Side-chain replacements in a minibinder against an L-fucosyltransferase

The target was an L-fucosyltransferase from Pleocyemata, or possibly one domain of it. Its site consisted largely of loops, where nonpolar side chains lay among polar and charged ones.

Target sequence: MKFLPPTIIPPTSWVKYSKQWHGLRLPVITCRPQGRLGNLMGEYATMYSLKRHYNVTVVMNKEFKKKIKHIFLNTSLPDIPASAGHSKFTDWTPVKNIGSRANYAPIELAAAGLLGAKNFVMTEYSFEIQMFNQFKEEVRKEFTFAPTYTTKANGFLSKIMENRSSELPDPVFVGFHIRRTDYKRFIKIVFGGRLPETAYYTRALSHYRTKFPDAAVFIVASDDLKYARSELDQYHDVFFSPGFSPGEDMALLASCNHSIITVGSYGFWSAYLAGGEVVYADVKTKIEYRFSRKMYEKSGLDNFIPLPID

The starting binder had 67 residues and two helices: MVQEALEKFDERVLEVGRRSKKEIIDALENGTEEEAERLYEETLRKFQELDDELNRKFKEYRKEGLI

Computed backbone of the complex, before any changes:
């Protein structure tokens, strides 16, 4: 099995146009929002990386912005100008992932000016870690949580610190995200793999307990809290989010020092924003998926540590 | 078998991109804007044809229980 990475077109091949669309230099690129918070963040980061790689006009559309503006207040991509009016993207040229989701050749050609001075819309879960990880510090800054989110996260962690025995070392918080519900079907049916379960959780806990003896404190968030509690509630060093909103739980996990994740985009972003070590499940699949070991290693994620699920 | 077929398909998508890049740059440097515009449309059509082929392949794989 071989995964082909996206190709970055060299600057000597770029074409610049003087033509404009509502005051913006063509070509103009935006993205149709698809999926939930983690998918939207990947789509935004991919848009951001196109602007950074190609110095091409990249804009936020109204539909996309509505989905994230309440969580992230400081995103820098400019809005489509009001003079452009409503857009259903009917007359925009679609550019999309073709193949195993690793090939963005049409998007790169468009960004380089090699498909003309047109409006382009990315339409198929455009989420390329290889492209945006080259700007990881900038991307983390783009995803600065609104203060209410960080205040809630810090309040939660502070209560744990206040109740902690003075005989224990200062805690090292480890975010622990468990994705279950829709991924039960998605992993099996689309990629032919298995969800990580008890064996993986045990290994992941052991990794941080060994690295930070008596200091590791695990903060669990999950789309299936009953399952997560049934697996982890016996441990004195494990604390659970009560199921805050998606943005609030992500801010909580991102406020931790290190991370354990399972599958999916939400866990990825929770760990990526936290900025420490990331233990992840090495899920084996028949069809390569975006959050595989191979994809993470090719993307330059030096702080991501695979653990077996068996 | 399915994975190997998808990898070969991905190579075809990338090759269309590489070849189209060369042709378009040549048209912009040594040809006309009209030539370049035709190549933009042809490139988008080639990608659409590949996407259509892939969707048919996935439909077949699902019928056969391979994915």
């Amino acid at each position: 099995m071989k995964f082909l990475p996206p190709t970055i077109i060299p600057p000597t091949s770029w074409v610049k146009y003087s033509k404009q669309w509502h005051g913006l230099r063509l070509p103009v690129i935006t993205c149709r929002p698809q999926g939930r918070l983690g998918n939207l963040m990947g789509e935004y980061a991919t848009m951001y990386s196109l602007k950074r790689h190609y110095n091409v006009t990249v804009v936020m559309n109204k539909e996309f912005k509505k989905k994230i503006k309440h969580i992230f207040l400081n995103t820098s991509l400019p809005d489509i100008p009001a003079s452009a009016g409503h857009s259903k993207f009917t007359d925009w040229t679609p550019v999309k992932n073709i193949g195993s989701r690793a090939n963005y050749a049409p998007i790169e050609l468009a960004a380089a000016g090699l498909l003309g001075a047109k409006n382009f819309v990315m339409t198929e879960y455009s989420f390329e870690i290889q492209m945006f990880n080259q700007f990881k510090e900038e991307v983390r800054k783009e995803f600065t949580f609104a203060p209410t989110y960080t205040t809630k996260a810090n309040g939660f962690l502070s209560k744990i610190m206040e109740n902690r025995s003075s005989e224990l070392p200062d805690p090292v918080f480890v975010g622990f995200h468990i994705r279950r519900t829709d991924y039960k079907r998605f992993i099996k049916i689309v990629f032919g793999g298995r969800l990580p379960e008890t064996a993986y959780y045990t290994r992941a806990l052991s990794h941080y307990r060994t690295k930070f003896p008596d200091a590791a404190v695990f903060i669990v968030a999950s789309d299936d809290l009953k399952y997560a509690r049934s697996e982890l509630d016996q441990y004195h060093d494990v604390f659970f989010s009560p199921g805050f909103s998606p943005g609030e739980d992500m801010a909580l996990l991102a406020s931790c020092n290190h991370s354990i994740i399972t599958v999916g985009s939400y866990g990825f972003w929770s760990a990526y924003l936290a900025g420490g070590e990331v233990v992840y499940a090495d899920v084996k699949t028949k069809i390569e998926y975006r959050f595989s070991r191979k994809m993470y290693e090719k993307s330059g994620l030096d702080n991501f540590i695979p653990l077996p699920i068996d | 078998m399915v994975q190997e077929a998808l990898e070969k398909f991905d190579e075809r998508v990338l090759e269309v991109g590489r070849r189209s890049k060369k042709e378009i740059i040549d048209a912009l440097e040594n040809g006309t804007e009209e030539e370049a515009e035709r190549l933009y449309e042809e490139t988008l059509r080639k990608f659409q044809e590949l996407d259509d082929e892939l969707n048919r392949k996935f439909k077949e794989y699902r019928k056969e229980g391979l994915i």

All structures and binding effects described here were inferred by computation, not observed. Each step altered the baseline, meaning the best design up to that point.

1. L14H and D51Q replaced binder Leu14, which touched target Leu4 from the first helix, and binder Asp51, which formed a salt bridge with target Lys96 from the second. Relative to the baseline, the variant was predicted to bind far worse, and it was discarded. His14 only grazed target Thr7 and Asn103, while neutral Gln51 touched Lys96 without the salt bridge. Losing that charge pair plausibly hurt, although neither replacement was tested alone.

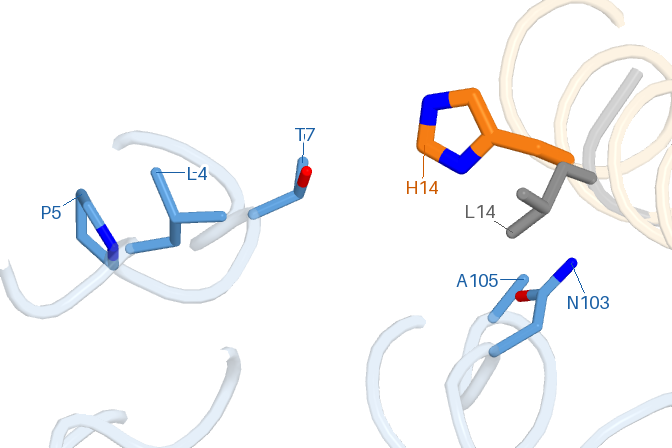
L14H near target Leu4, Thr7 and Asn103, with the old side chain gray, the new one orange and target residues blue. These views use one predicted model apiece and draw its polar contacts as dashes; only those that persist from model to model count as bonds in the text.

2. Q48D and R62H changed two second-helix residues that lacked lasting target contacts. The pair was predicted to improve binding and entered the baseline. Asp48 still made no stable contact, His62 brushed target Ile189, and binder Leu14 left target Leu4. These small changes did not explain the gain.

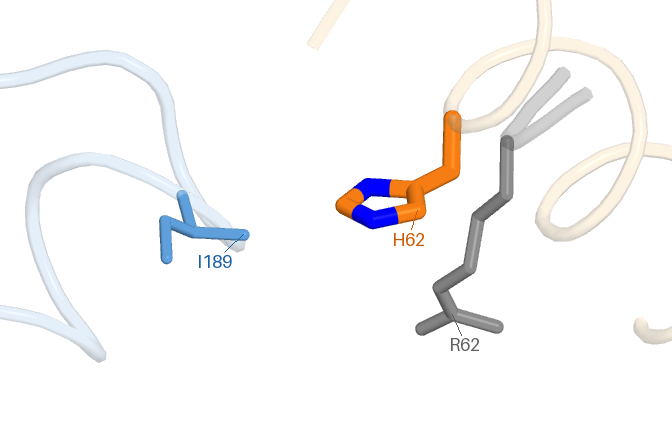
R62H beside target Ile189.

3. L44M and I67L replaced binder Leu44, which rested on target Thr93, and the terminal Ile67, which rested on target Ile287. Introducing them decreased predicted affinity, so the baseline stood. Met44 lay against target Leu115 instead, and Leu67 only skimmed target Ile287 and its surroundings. Looser terminal packing in this combination may have contributed.

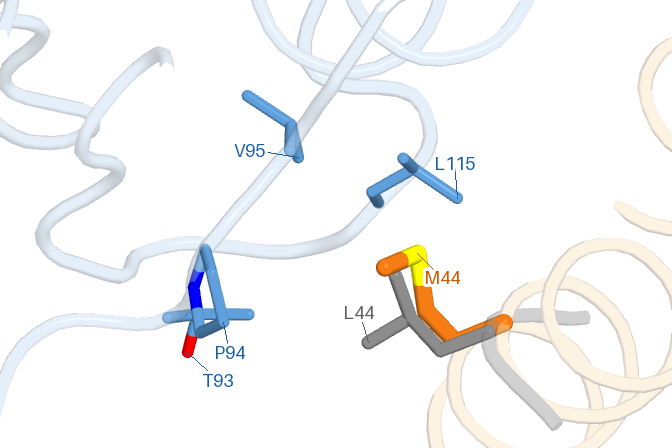
L44M near target Thr93, Pro94 and Leu115.

4. V13I and E37D altered binder Val13, which lay against target Ile98 and Asn103, and binder Glu37, which grazed target Lys118. They left modelled binding about the same and were not retained. Ile13 kept both partners, suggesting room for an extra carbon, while the shorter Asp37 lost contact. Binder Glu7 also lost a salt bridge to target Lys294, with no evident net cost.

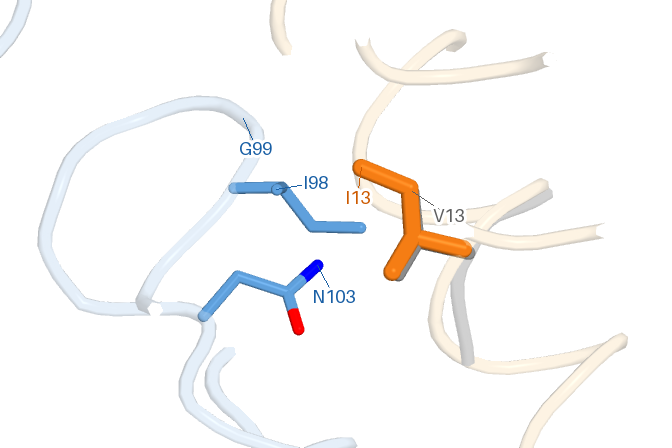
V13I near target Ile98, Gly99 and Asn103.

5. L14K, T43N and L44F replaced residues that touched target Asn103, Leu115 and Thr93, respectively. For this combination, predicted binding was much lower, and it was rejected. The binder could not be placed reliably, leaving its new contacts unknown. Added charge, polarity beside a leucine and aromatic bulk were all possible causes.

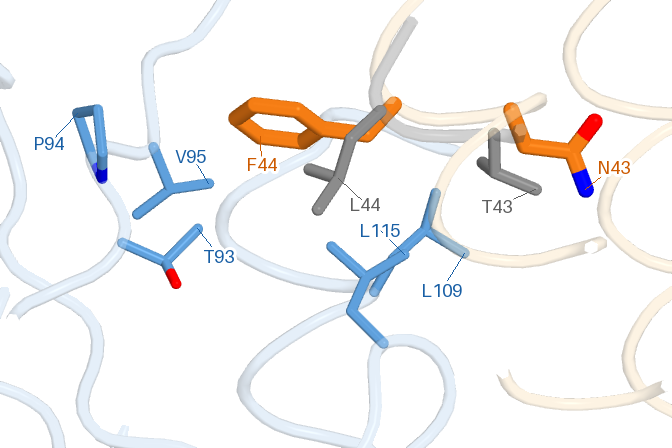
L44F and T43N near target Thr93, Leu109 and Leu115.

6. F47L, D51Y and I67F came next. Binder Phe47 had nestled among target Ile98, Ala105, Pro106 and Leu109, while Asp51 paired with target Lys96 and Ile67 met target Ile287. With these replacements applied, contact was predicted to weaken greatly, and the baseline stayed. No dependable binding arrangement emerged. As in step 1, removing the charge of Asp51 was a plausible but unisolated cause.

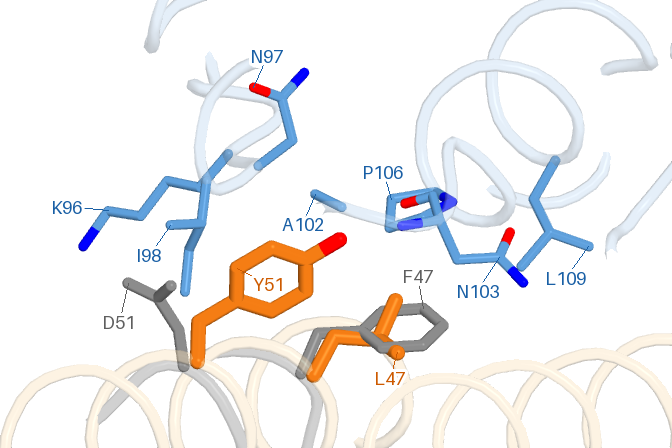
D51Y and F47L near target Lys96, Ile98, Pro106 and Leu109.

7. Q3T, L6K and K21L altered the first helix, where Gln3 brushed target Glu288 and nearby residues, Leu6 met target Ile287, and Lys21 met target Ile9 and Leu114. The variant was expected to bind worse than the baseline and was dropped. Thr3 made only light contacts, Lys6 left Ile287, and Leu21 kept only Leu114. Binder Asp10 lost a hydrogen bond to the backbone of target Ser100 and lay near target Glu288. Lost packing and repulsion between these acids may both have mattered.

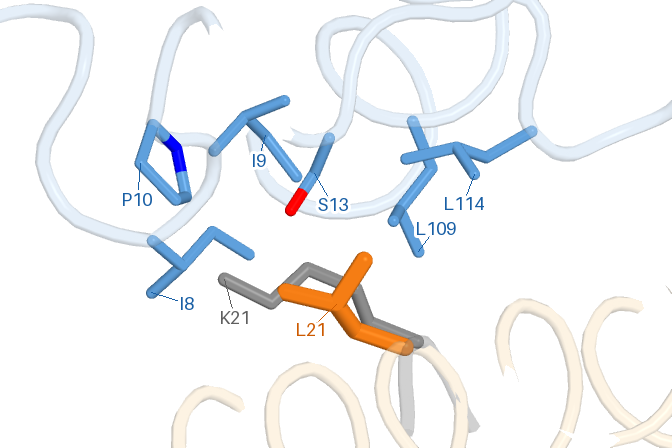
K21L near target Ile9, Ser13 and Leu114.

8. E33Y and E37Y replaced two second-helix glutamates, the first salt-bridged to target Lys19 and the second just reaching target Lys118. They were predicted to impair binding severely and were not kept. Neither tyrosine found a steady partner, and the binder shifted on the target. The negative charges had perhaps helped orient the helix toward these lysines.

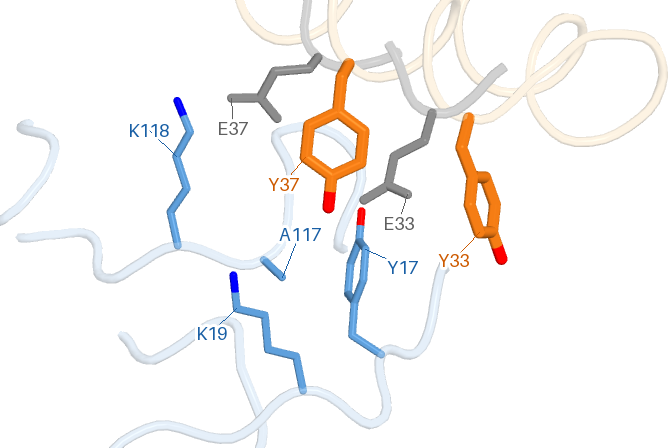
E33Y and E37Y near target Tyr17, Lys19 and Lys118.

9. F9W, D10Q and L54G surrounded one target loop. Binder Phe9 had touched its Ile98 and Gly99, Asp10 had hydrogen-bonded to its Ser100 and Asn103, and Leu54 had touched its Gly99. Introducing the three decreased computed affinity, leaving the baseline unchanged. Trp9 kept its partners, but Gln10 retained only the backbone hydrogen bond to Asn103, and Gly54 lost contact. A looser hold on the loop, or glycine's tendency to destabilize helices, could have been responsible.

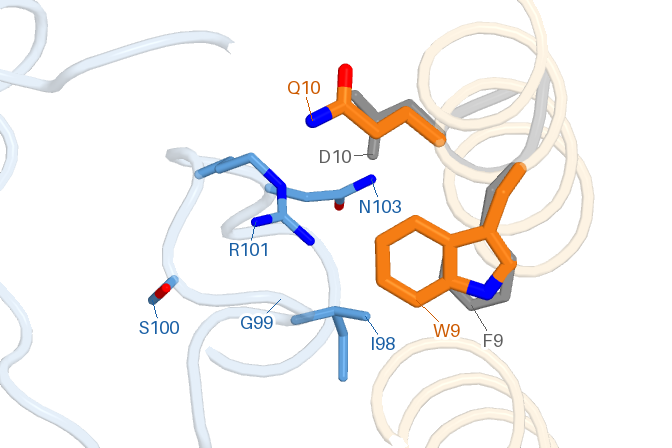
D10Q and F9W near target Ile98, Gly99, Ser100 and Asn103.

10. V2P, G17A and I67L changed binder Val2 and Ile67, both against target Ile287, and binder Gly17, which grazed target Leu109. They made predicted binding stronger and were carried forward. Pro2 and Leu67 both held Ile287, Ala17 brushed target Ala105 and Leu109, and binder Gln3 gained a hydrogen bond to the backbone of target Glu288. Proline suits a helix's start and alanine its middle, so a steadier first helix was a possible explanation.

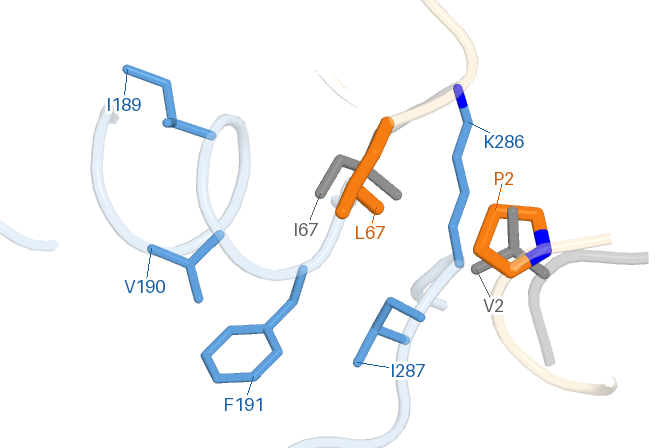
I67L and V2P near target Ile189, Lys286 and Ile287.

11. L14N, K21A and L54V followed. Binder Leu14 now only skimmed target Asn103 and Ala105, while Lys21 lay on target Leu114 and Leu54 on target Gly99. For this set, expected binding was higher, and it became the baseline. Asn14 hydrogen-bonded to Asn103 and, along with binder Arg18, met target Ile8. Ala21 and Val54 made light contacts. Binder Asp51 gained a hydrogen bond to the backbone of Gly99, although Asp10 lost its bonds to target Ser100. The new polar pairing and smaller side chains may have let the helices settle more favorably.

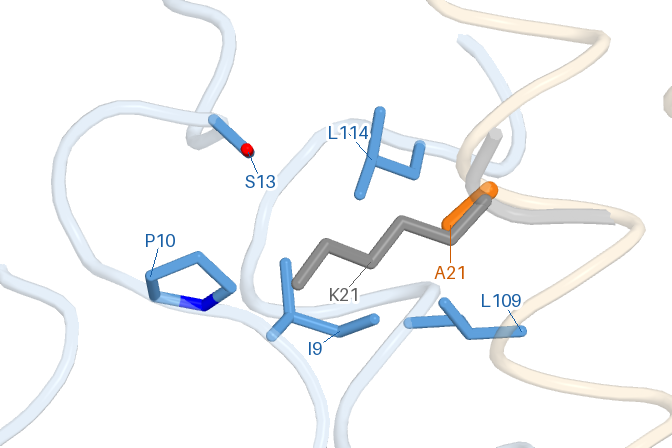
K21A near target Ile9, Leu109 and Leu114.

12. L44M and F47L replaced binder Leu44, now loosely touching target Thr93, Pro94 and Leu115, and binder Phe47, seated on target Ile98, Pro106 and Leu109. With both applied, binding was predicted to persist roughly unchanged, and the baseline was retained. Met44 met Leu115, whereas Leu47 kept only Pro106. New bonds from binder Asp10 to target Arg101 and Asn103 may have helped offset the lost packing.

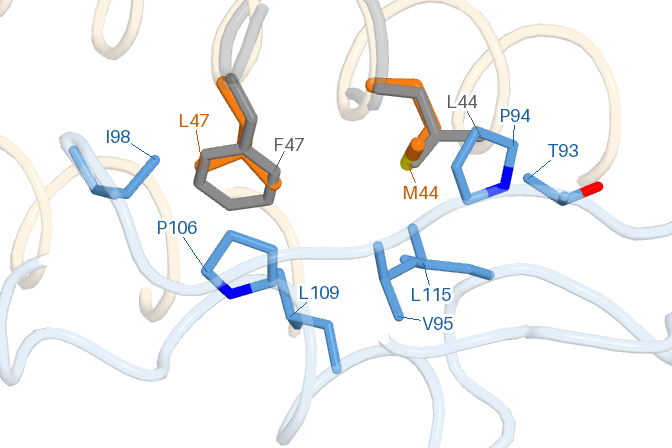
F47L and L44M near target Ile98, Pro106, Leu109 and Leu115.

13. A21L, L44K and L67V altered binder Ala21, lightly touching target Ile9, Leu109 and Leu114; Leu44, lightly touching target Thr93, Pro94 and Leu115; and Leu67, against target Ile287. Relative to the baseline, the variant was predicted to bind far worse and was rejected. Leu21 pressed on target Ser13 and Leu114, Lys44 met Thr93 and Val67 kept Ile287, but the binder shifted and its Leu28 left target Val15. Added bulk at position 21 or charge at 44 might have displaced it.

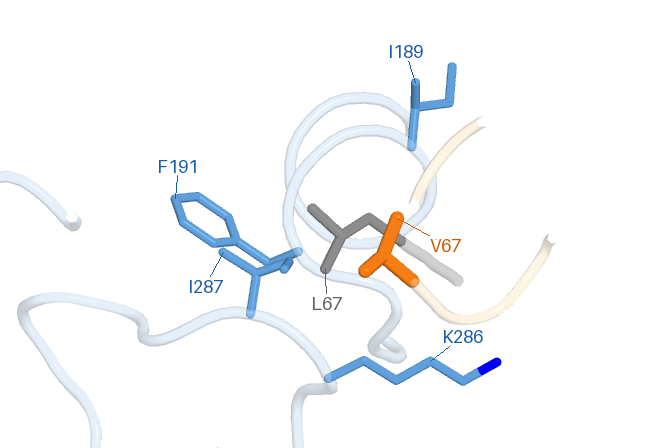
L67V near target Ile189, Phe191 and Ile287.

14. L50I, V54N and F58S changed the second helix, where Leu50 grazed target Ile98, Val54 grazed target Ile98 and Gly99, and Phe58 had no regular target partner. They were expected to impair binding and were discarded. Of the three, only Asn54 held a contact, with Gly99, while binder Gln3 and Leu6 lost target Glu288 and Ile287. These distant losses suggested that the replacements had disturbed packing between the binder's helices.

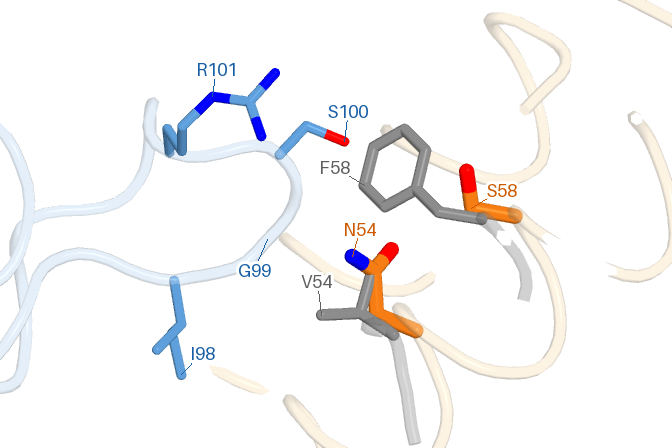
V54N and F58S near target Ile98, Gly99 and Ser100.

The best design came from step 11 and was predicted to bind far better than the start. It carried V2P, L14N, G17A, K21A, Q48D, L54V, R62H and I67L.

Final sequence: MPQEALEKFDERVNEVARRSAKEIIDALENGTEEEAERLYEETLRKFDELDDEVNRKFKEYHKEGLL

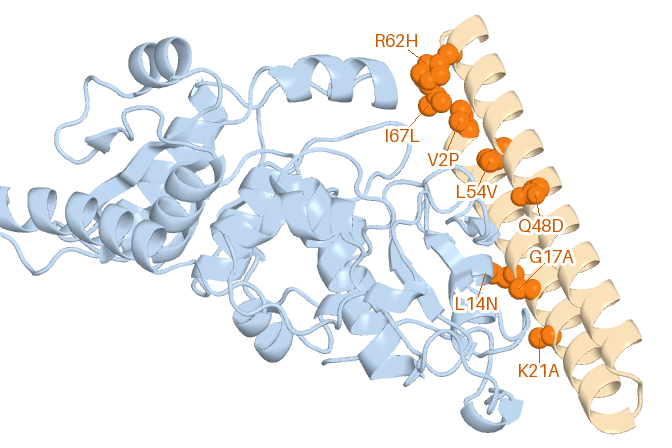
The final complex, with the target pale blue, the binder pale orange and side chains that differ from the start as orange spheres.

The predictions favored nonpolar cover for three target patches. Binder Pro2, Leu6 and Leu67 gathered around target Ile287. Binder Phe9, Val13 and Phe47 covered target Ile98, with Phe47 extending to target Pro106 and Leu109. Binder Ile24, Ile25, Tyr40 and Thr43 covered target Leu114 and Leu115. Isoleucine at binder position 13 and leucine at 47 were tolerated in the combinations of steps 4 and 12.

Around these patches, the predictions favored acids at binder positions 33, 37 and 51, toward target lysines, and hydrogen bonds from binder Gln3, Asn14 and Tyr40 to target Glu288, Asn103 and Tyr17, respectively. Small alanines suited binder positions 17 and 21. The predictions disfavored combinations that removed those acids, put lysine at binder positions 6, 14 or 44, or gave up nonpolar side chains at 54 and 58. Because every step combined replacements, each single-position preference remained an inference.